The target is a bacterial SnoaL-like domain-containing protein.

Target sequence: MSAADNKALVTAFYEQAFNDYQPEAAAAAHLGESYTQHNPEAHDGPQAFVGYVHWLRGQFPDLRLDIKRVIAEGDLVVTHSNLHLKPGDRGMAVADFWRVADGKIVEHWDVIQEVPEKSANDNTMF

Starting minibinder sequence: SERRRRIEKRIMLIEMFIKQLYMMLADPDDKSAAWVVVYIILQLDIRLGYTEDEIMEIMADPEKRRKLLERLIEIVKEKLKEEEAKL

In silico complex, binder last:
């Protein structure tokens, strides 16, 4: 699959799971059964991902993922996003790394940072 | 201290789990509850002797769902006490 195809797949998956509030359908369509998770606070597999999204949504029913940019090279896709837990909040800056194999997302890493109230500069984190 | 902050964060997480379990107990029509149960079990390393698929089946039956949620609330409350004791 091309890098462009991989970008489209990851983008569609992430939007469907978080913004359309359909994590089961997104996982069934796009996650490989192995879905290897490298976040030390999360577990492997599609069911763990689905559970996390439902849990997060239960706490923050109006959450919204704002994907700022997506890049891909080979089988890797990187998304840079602002995850808003509440309308109008500063959000969470998220860098996600996704590996695609055989048209499925099979591996995930992330780095997450709260968007701070103060910055040394006049720019956003995005 | 870093140790105390880590324990306090875990206490807050466990308190959120208890609140959510009670909300699911009070709302039998919440279709997301089975997935949240799986998430809580994984996060707290709770060993119930069920596969994830078996949990989905249990949560689809109103009587078994209620019993599982009640059991989980008790287990999670015990984990809260254990975590609080570390302070």
């Amino acid at each position: 699959m091309s890098a462009a195809d991989n970008k489209a797949l990851v983008t569609a998956f992430y939007e469907q799971a978080f913004n359309d509030y359909q994590p089961e359908a997104a996982a069934a369509a796009h996650l490989g059964e192995s879905y290897t998770q490298h976040n030390p606070e999360a577990h492997d597999g599609p069911q763990a991902f689905v559970g996390y999204v439902h849990w997060l949504r239960g706490q923050f029913p109006d959450l919204r993922l704002d994907i700022k940019r997506v890049i891909a090279e080979g089988d890797l896709v990187v998304t840079h996003s602002n995850l808003h837990l509440k309308p109008g909040d500063r959000g969470m800056a998220v860098a996600d790394f996704w590996r695609v194999a055989d048209g499925k997302i099979v591996e995930h890493w992330d780095v997450i940072q709260e968007v701070p109230e103060k910055s040394a500069n006049d720019n956003t984190m995005f | 201290s870093e140790r105390r902050r880590r324990i306090e964060k875990r206490i807050m997480l466990i308190e959120m789990f208890i609140k959510q379990l009670y909300m699911m107990l009070a709302d039998p029509d919440d279709k997301s509850a089975a997935w949240v149960v799986v998430y809580i079990i994984l996060q707290l390393d709770i060993r119930l002797g069920y596969t994830e698929d078996e949990i989905m089946e249990i949560m689809a039956d109103p009587e078994k769902r209620r019993k599982l949620l009640e059991r989980l609330i008790e287990i999670v409350k015990e984990k809260l006490k254990e975590e609080e004791a570390k302070l």

All structures and binding effects described here are computed predictions, and none has been measured.

The first candidate carries W35L, and it is predicted to bind the target far more loosely than the starting design. W35, on helix 2 of the binder, donates a hydrogen bond to target E24 and lies against E24, Q47, V50 and H54. With leucine there, the binder cannot be placed on the target with confidence. Leucine is hydrophobic but has neither the broad face of the indole nor its NH, so it probably gives up both packing and a polar anchor. The starting design remains the current lead.

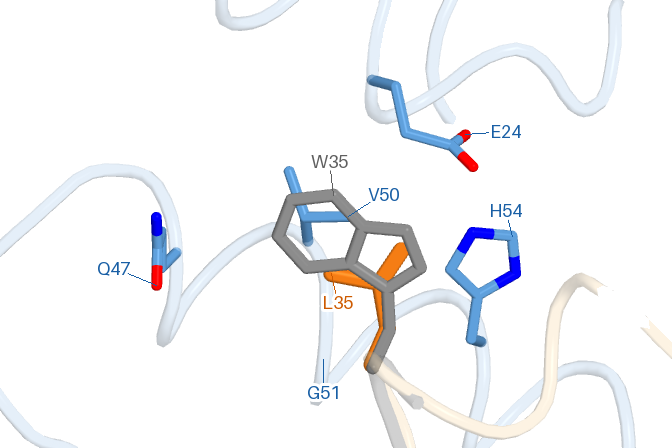
W35L laid onto the starting design's pose, with the old side chain in gray, the new one in orange, and target E24, Q47, V50, G51 and H54 in blue. Dashes in these pictures mark polar contacts in a single prediction; a bond that most other predictions lack is treated as absent in the text.

Carrying Q43M, the binder forms a modelled interaction that roughly matches that of the current lead. The glutamine, on helix 2, hydrogen-bonds to the backbone of E41 in a target loop, whereas methionine rests against E41 and A42. Elsewhere, binder K9 gains a salt bridge to target E41, and binder Q20 loses its hydrogen bond to target W55. These gains and losses appear to cancel, and the edit is not kept.

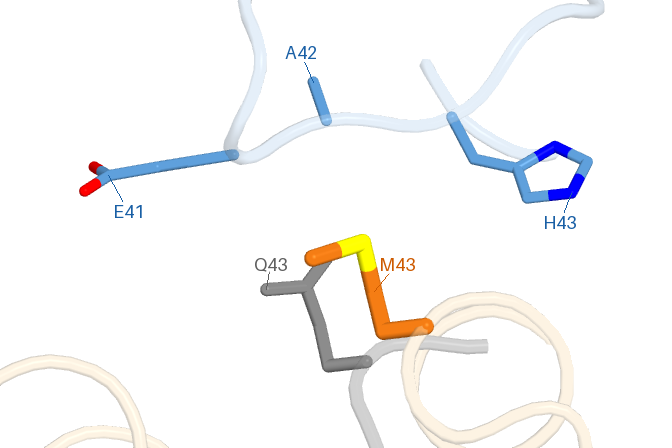
Q43M beside target E41, A42 and H43.

With L42F in place, the binder is predicted to underperform the current lead by a wide margin. L42, on helix 2, sits against target H43 and A48, and the phenylalanine variant has no reliable bound arrangement. A rigid aromatic ring may be hard to accommodate where this target loop meets the helix. Leucine stays.

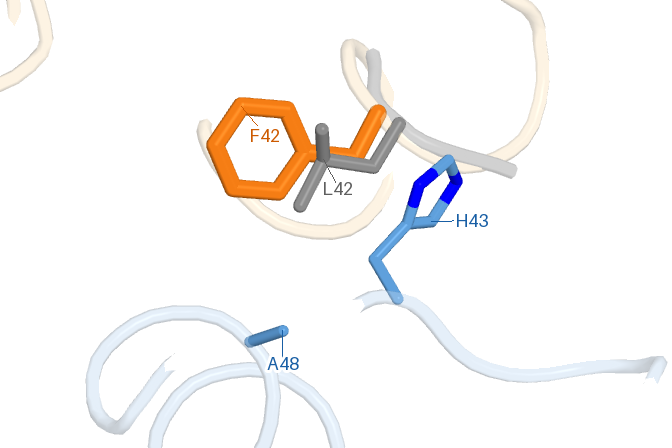
L42F with target H43 and A48.

Predicted binding after Q20I is much weaker. From helix 1, binder Q20 hydrogen-bonds to both W55 and Q59 of the target. The branched hydrocarbon side chain of isoleucine can form neither bond, which plausibly explains why no dependable complex emerges for this candidate. The edit is dropped.

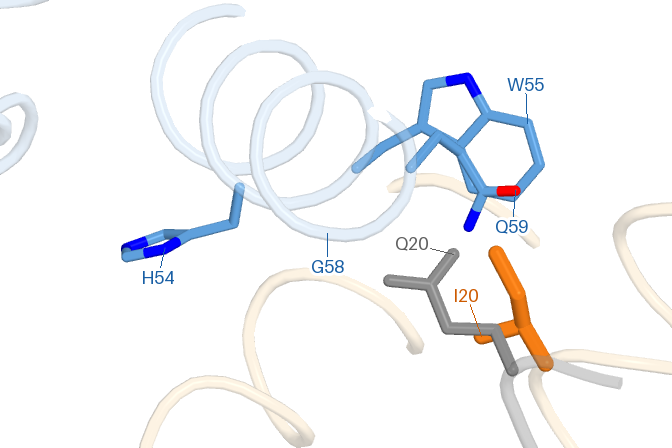
Q20I near target H54, W55, G58 and Q59.

The next edit is Y39W, and the resulting binder is expected to be looser than the current lead. Y39, on helix 2, covers target G51, Y52 and W55. Because glycine has no side chain, a ring can lie close to the target helix at G51. Tryptophan is also aromatic, but its larger ring system may fit that space poorly, although the variant's placement is too uncertain to show this. Tyrosine is retained.

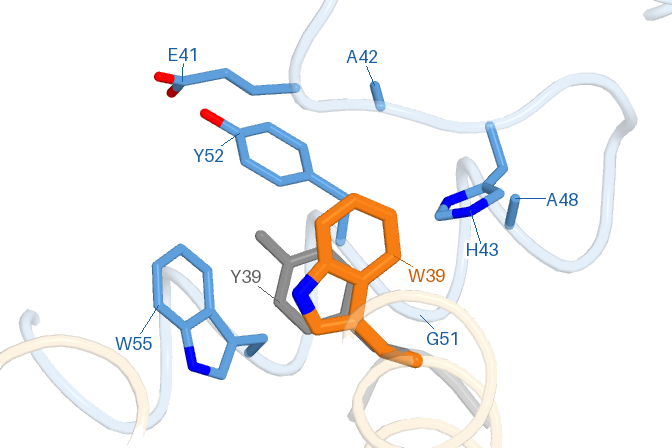
Y39W among target E41, A42, H43, A48, G51, Y52 and W55.

Carrying W35R, the binder has a far weaker computed interaction than the current lead. Arginine could in principle pair with target E24, the tryptophan's hydrogen-bond partner, yet no trustworthy binding mode results. Taken with W35L, this suggests that neither hydrophobicity nor a donor group is enough alone, and that the indole suits the site by supplying both on a broad surface. W35 is kept.

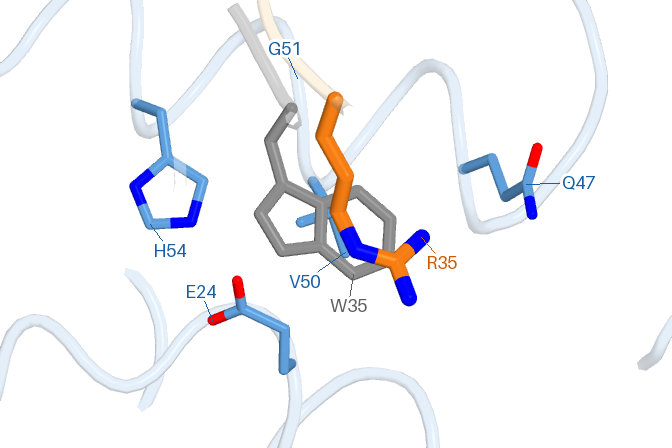
W35R with target E24, Q47, V50, G51 and H54.

With V38L in place, the binder outperforms the current lead in predicted binding. Position 38 lies on helix 2, but neither valine nor leucine makes a persistent contact with the target, so the contacts do not explain the gain. Leucine generally favors helices more than the β-branched valine does, and it may steady the segment bearing binder W35 and Y39. This candidate becomes the current lead.

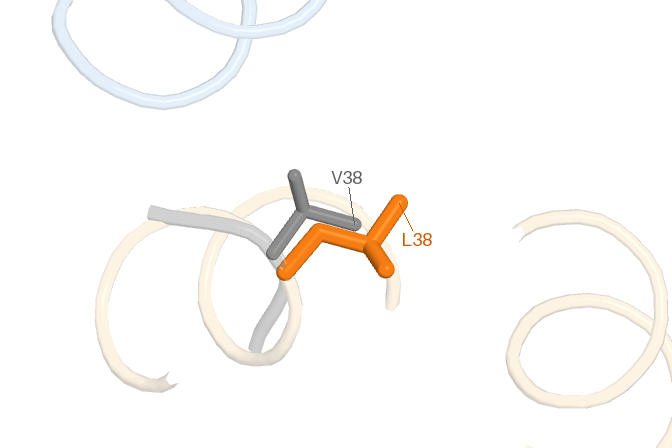
V38L, with no target residue close enough to be drawn.

Binding after L42Q is predicted to be stronger. In the current lead, L42 touches only H43 of the target, and glutamine keeps that contact without adding a hydrogen bond. The cause is therefore not evident from the contacts, though a slimmer, more flexible side chain may settle more easily beside the histidine. L42Q is carried forward with V38L.

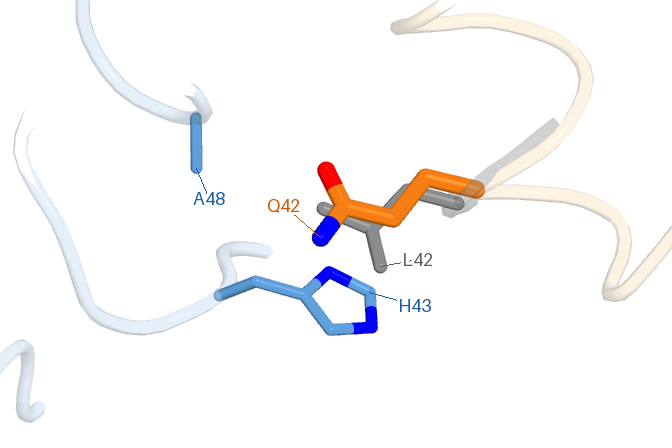
L42Q next to target H43 and A48.

The following candidate carries Q42F, and it is modelled as a far looser binder than the current lead. Phenylalanine keeps the packing against target H43, reaches A48 and hydrogen-bonds to H43 through its own backbone, while binder Q20 loses its contact with target G58. Making room for the ring may shift the binder at a cost elsewhere, consistent with the earlier L42F result. Added local contacts need not mean a better interface, and Q42 stays.

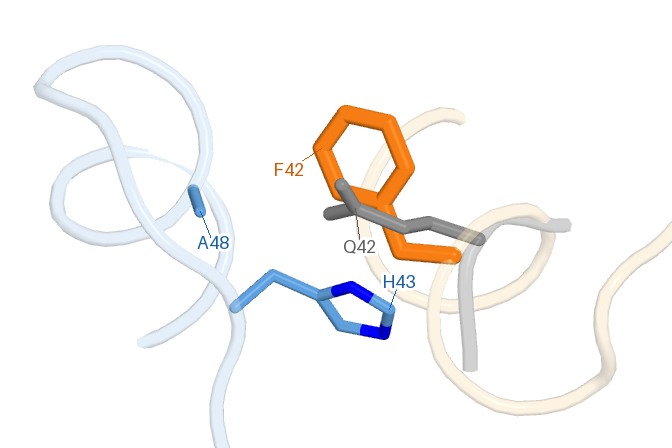
Q42F with target H43 and A48.

Carrying Q42M, the binder forms an interaction predicted to be about as strong as that of the current lead. Methionine lies against target H43, as glutamine does, and also against A48. Since a nonpolar residue does as well as the amide, shape seems to matter more than polarity here: both are long and flexible, whereas leucine branches closer to the backbone and phenylalanine is bulky. The current lead keeps glutamine.

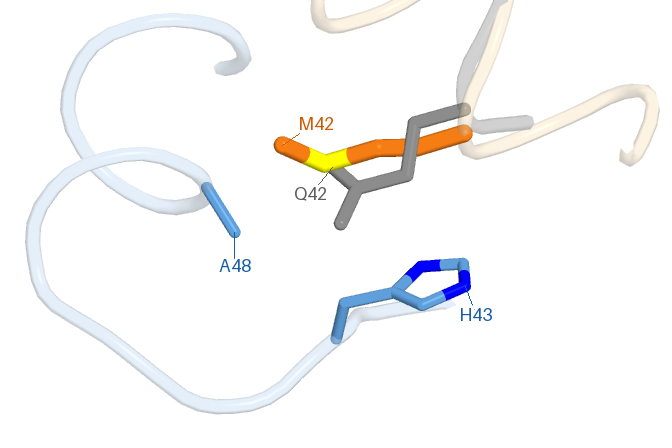
Q42M beside target H43 and A48.

With Q20T/V36Y in place, the binder falls far below the current lead in predicted affinity. Binder Q20 hydrogen-bonds to target W55 and Q59 and leans on W55 and G58, while V36, on helix 2, fits against target H54 and W55. The double variant has no well-defined position on the target. Threonine may be too short to reach the glutamine's partners and tyrosine too large for the valine's space, but their effects cannot be separated. Neither edit is kept.

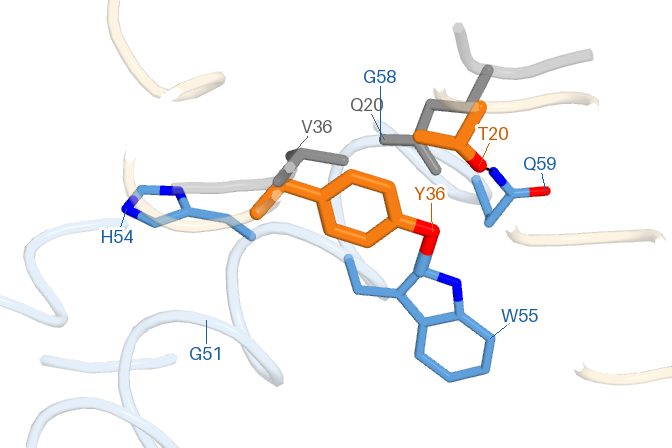
Q20T/V36Y with target G51, H54, W55, G58 and Q59.

Computed binding after K9H/F17L is much weaker. Both positions lie on helix 1. In the current lead, K9 forms a salt bridge with target E41, whereas the shorter, mostly neutral histidine makes no lasting target contact. Leucine at 17 still meets target W55, as phenylalanine does, and binder M16 gains a backbone hydrogen bond to target Q59. The lost charge pair, the lost aromatic ring or both could be responsible, and the candidate is set aside.

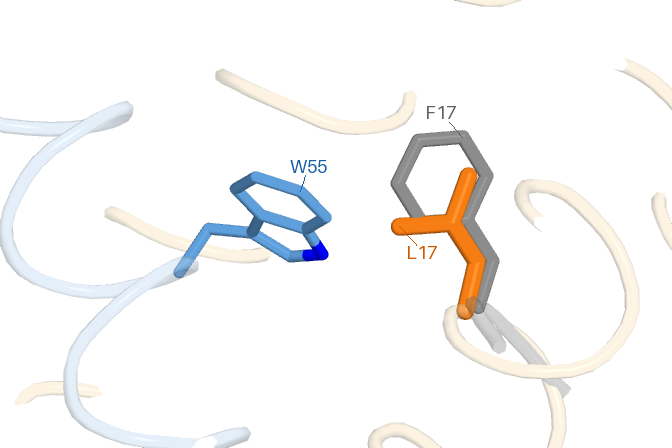
F17L, from the K9H/F17L candidate, beside target W55.

The edits evaluated next are M16R/Q20E, and they give a binder predicted to be looser than the current lead. M16, on helix 1, lies against target W55 and Q59, but arginine retains only W55. Glutamate at 20 also stays against W55, without the hydrogen bonds to W55 and Q59 or the contact with G58. A new backbone hydrogen bond from binder Q42 to target H43 does not appear to compensate. Losing the hold around Q59 is a likely cause, though neither edit can be singled out, and both are discarded.

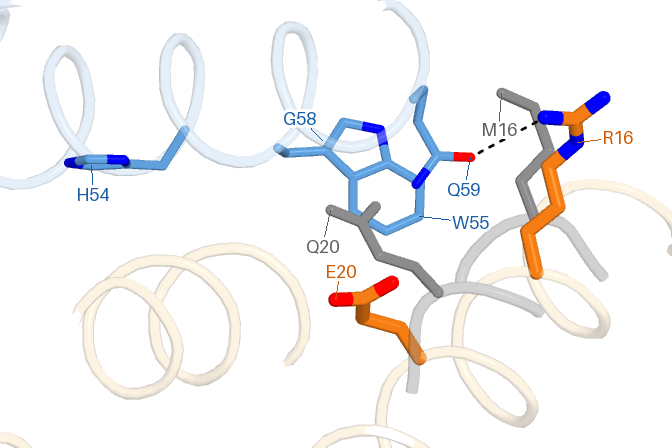
M16R/Q20E near target H54, W55, G58 and Q59.

Carrying M23R/I75V, the binder forms a stronger modelled interaction than the current lead. M23, on helix 1, only grazes target G58, whereas arginine hydrogen-bonds to that residue's backbone. Carbonyls near the end of a helix are often free to accept such a bond from a long donor side chain. Position 75, on helix 4, has no sustained target contact before or after. The new bond is the more visible explanation, but neither edit is tested alone, and both pass into the current lead.

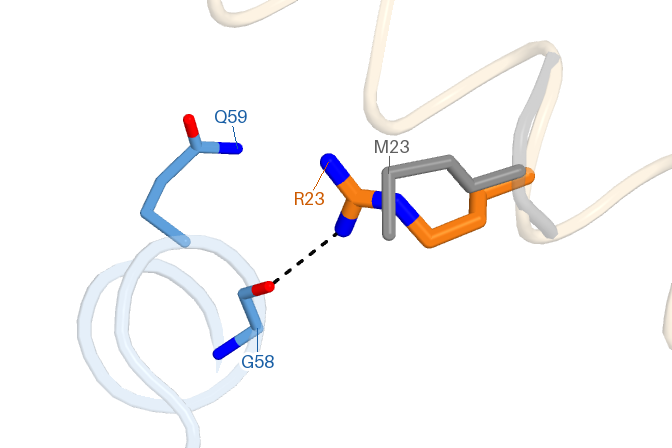
M23R with target G58 and Q59.

With E15Q in place, the binder is expected to perform about as well as the current lead. The edit removes a negative charge from helix 1, at a position where neither residue consistently touches the target. That charge seems to matter little to the interface, and E15 is retained.

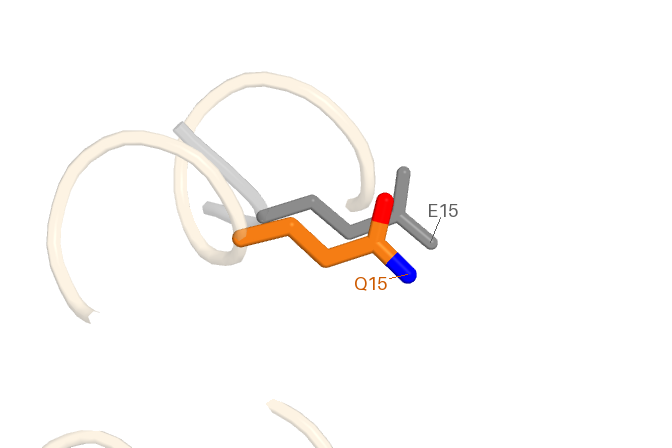
E15Q, with no target residue near enough to be shown.

Predicted binding after F17L alone is much weaker. Both side chains contact target W55, so the difference probably lies in the quality of the packing, since leucine offers the indole less surface and no aromatic partner. This edit could thus account for the earlier K9H/F17L result, although that does not establish that K9H is harmless. F17 stays.

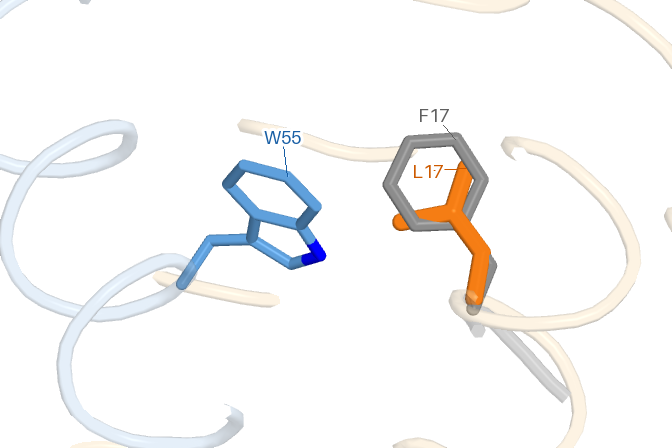
F17L as a single edit, next to target W55.

The candidate carrying I41L is predicted to bind about as tightly as the current lead. Position 41 of the binder lies on helix 2 and has no stable target contact with either residue. Exchanging one hydrophobic isomer for another appears to be tolerated there without benefit, and the edit is not adopted.

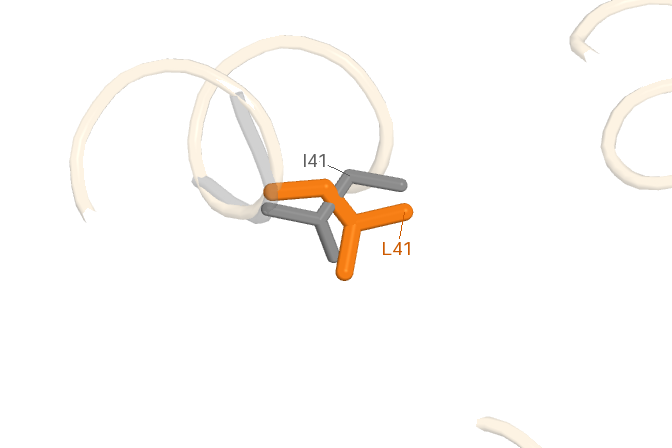
I41L, with no target residue within drawing range.

The best design overall carries M23R/V38L/L42Q/I75V. It is predicted to bind far better than the starting design, and its interface is modelled with confidence.

Final sequence: SERRRRIEKRIMLIEMFIKQLYRMLADPDDKSAAWVVLYIIQQLDIRLGYTEDEIMEIMADPEKRRKLLERLIEVVKEKLKEEEAKL

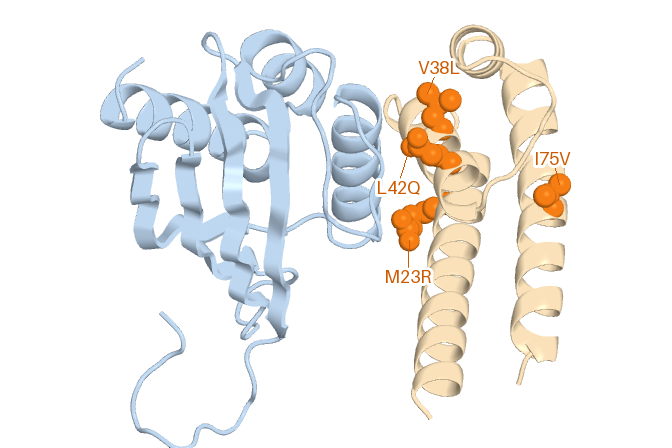
The whole final complex, with the target in pale blue, the binder in pale orange and the side chains of M23R/V38L/L42Q/I75V as orange spheres.

The predictions favor a binder that surrounds target W55 with hydrophobic side chains from two helices, here L13, M16, F17, V36 and Y39. They prefer phenylalanine to leucine at 17 and tyrosine to tryptophan at 39. A second anchor is binder W35, which spans target Q47, V50 and H54 while hydrogen-bonding to E24, with binder S32 also resting on H54. Polar residues border this core: binder Q20 bonds to target W55 and Q59, R23 to the backbone of target G58, and E52 to target Q47. Binder Q43 bonds to the backbone of target E41, though methionine serves about equally well.

Beside target H43, the predictions favor a flexible glutamine or methionine at binder position 42 and strongly disfavor phenylalanine. They also favor leucine at 38, which has no steady contact of its own, and they support R23 only as tested, together with V75. The changes they argue against are replacing the rings at 17 and 35 with nonaromatic side chains, enlarging the ring at 39, and giving up the amide at 20, whose loss accompanies weaker predicted binding in every candidate that alters it.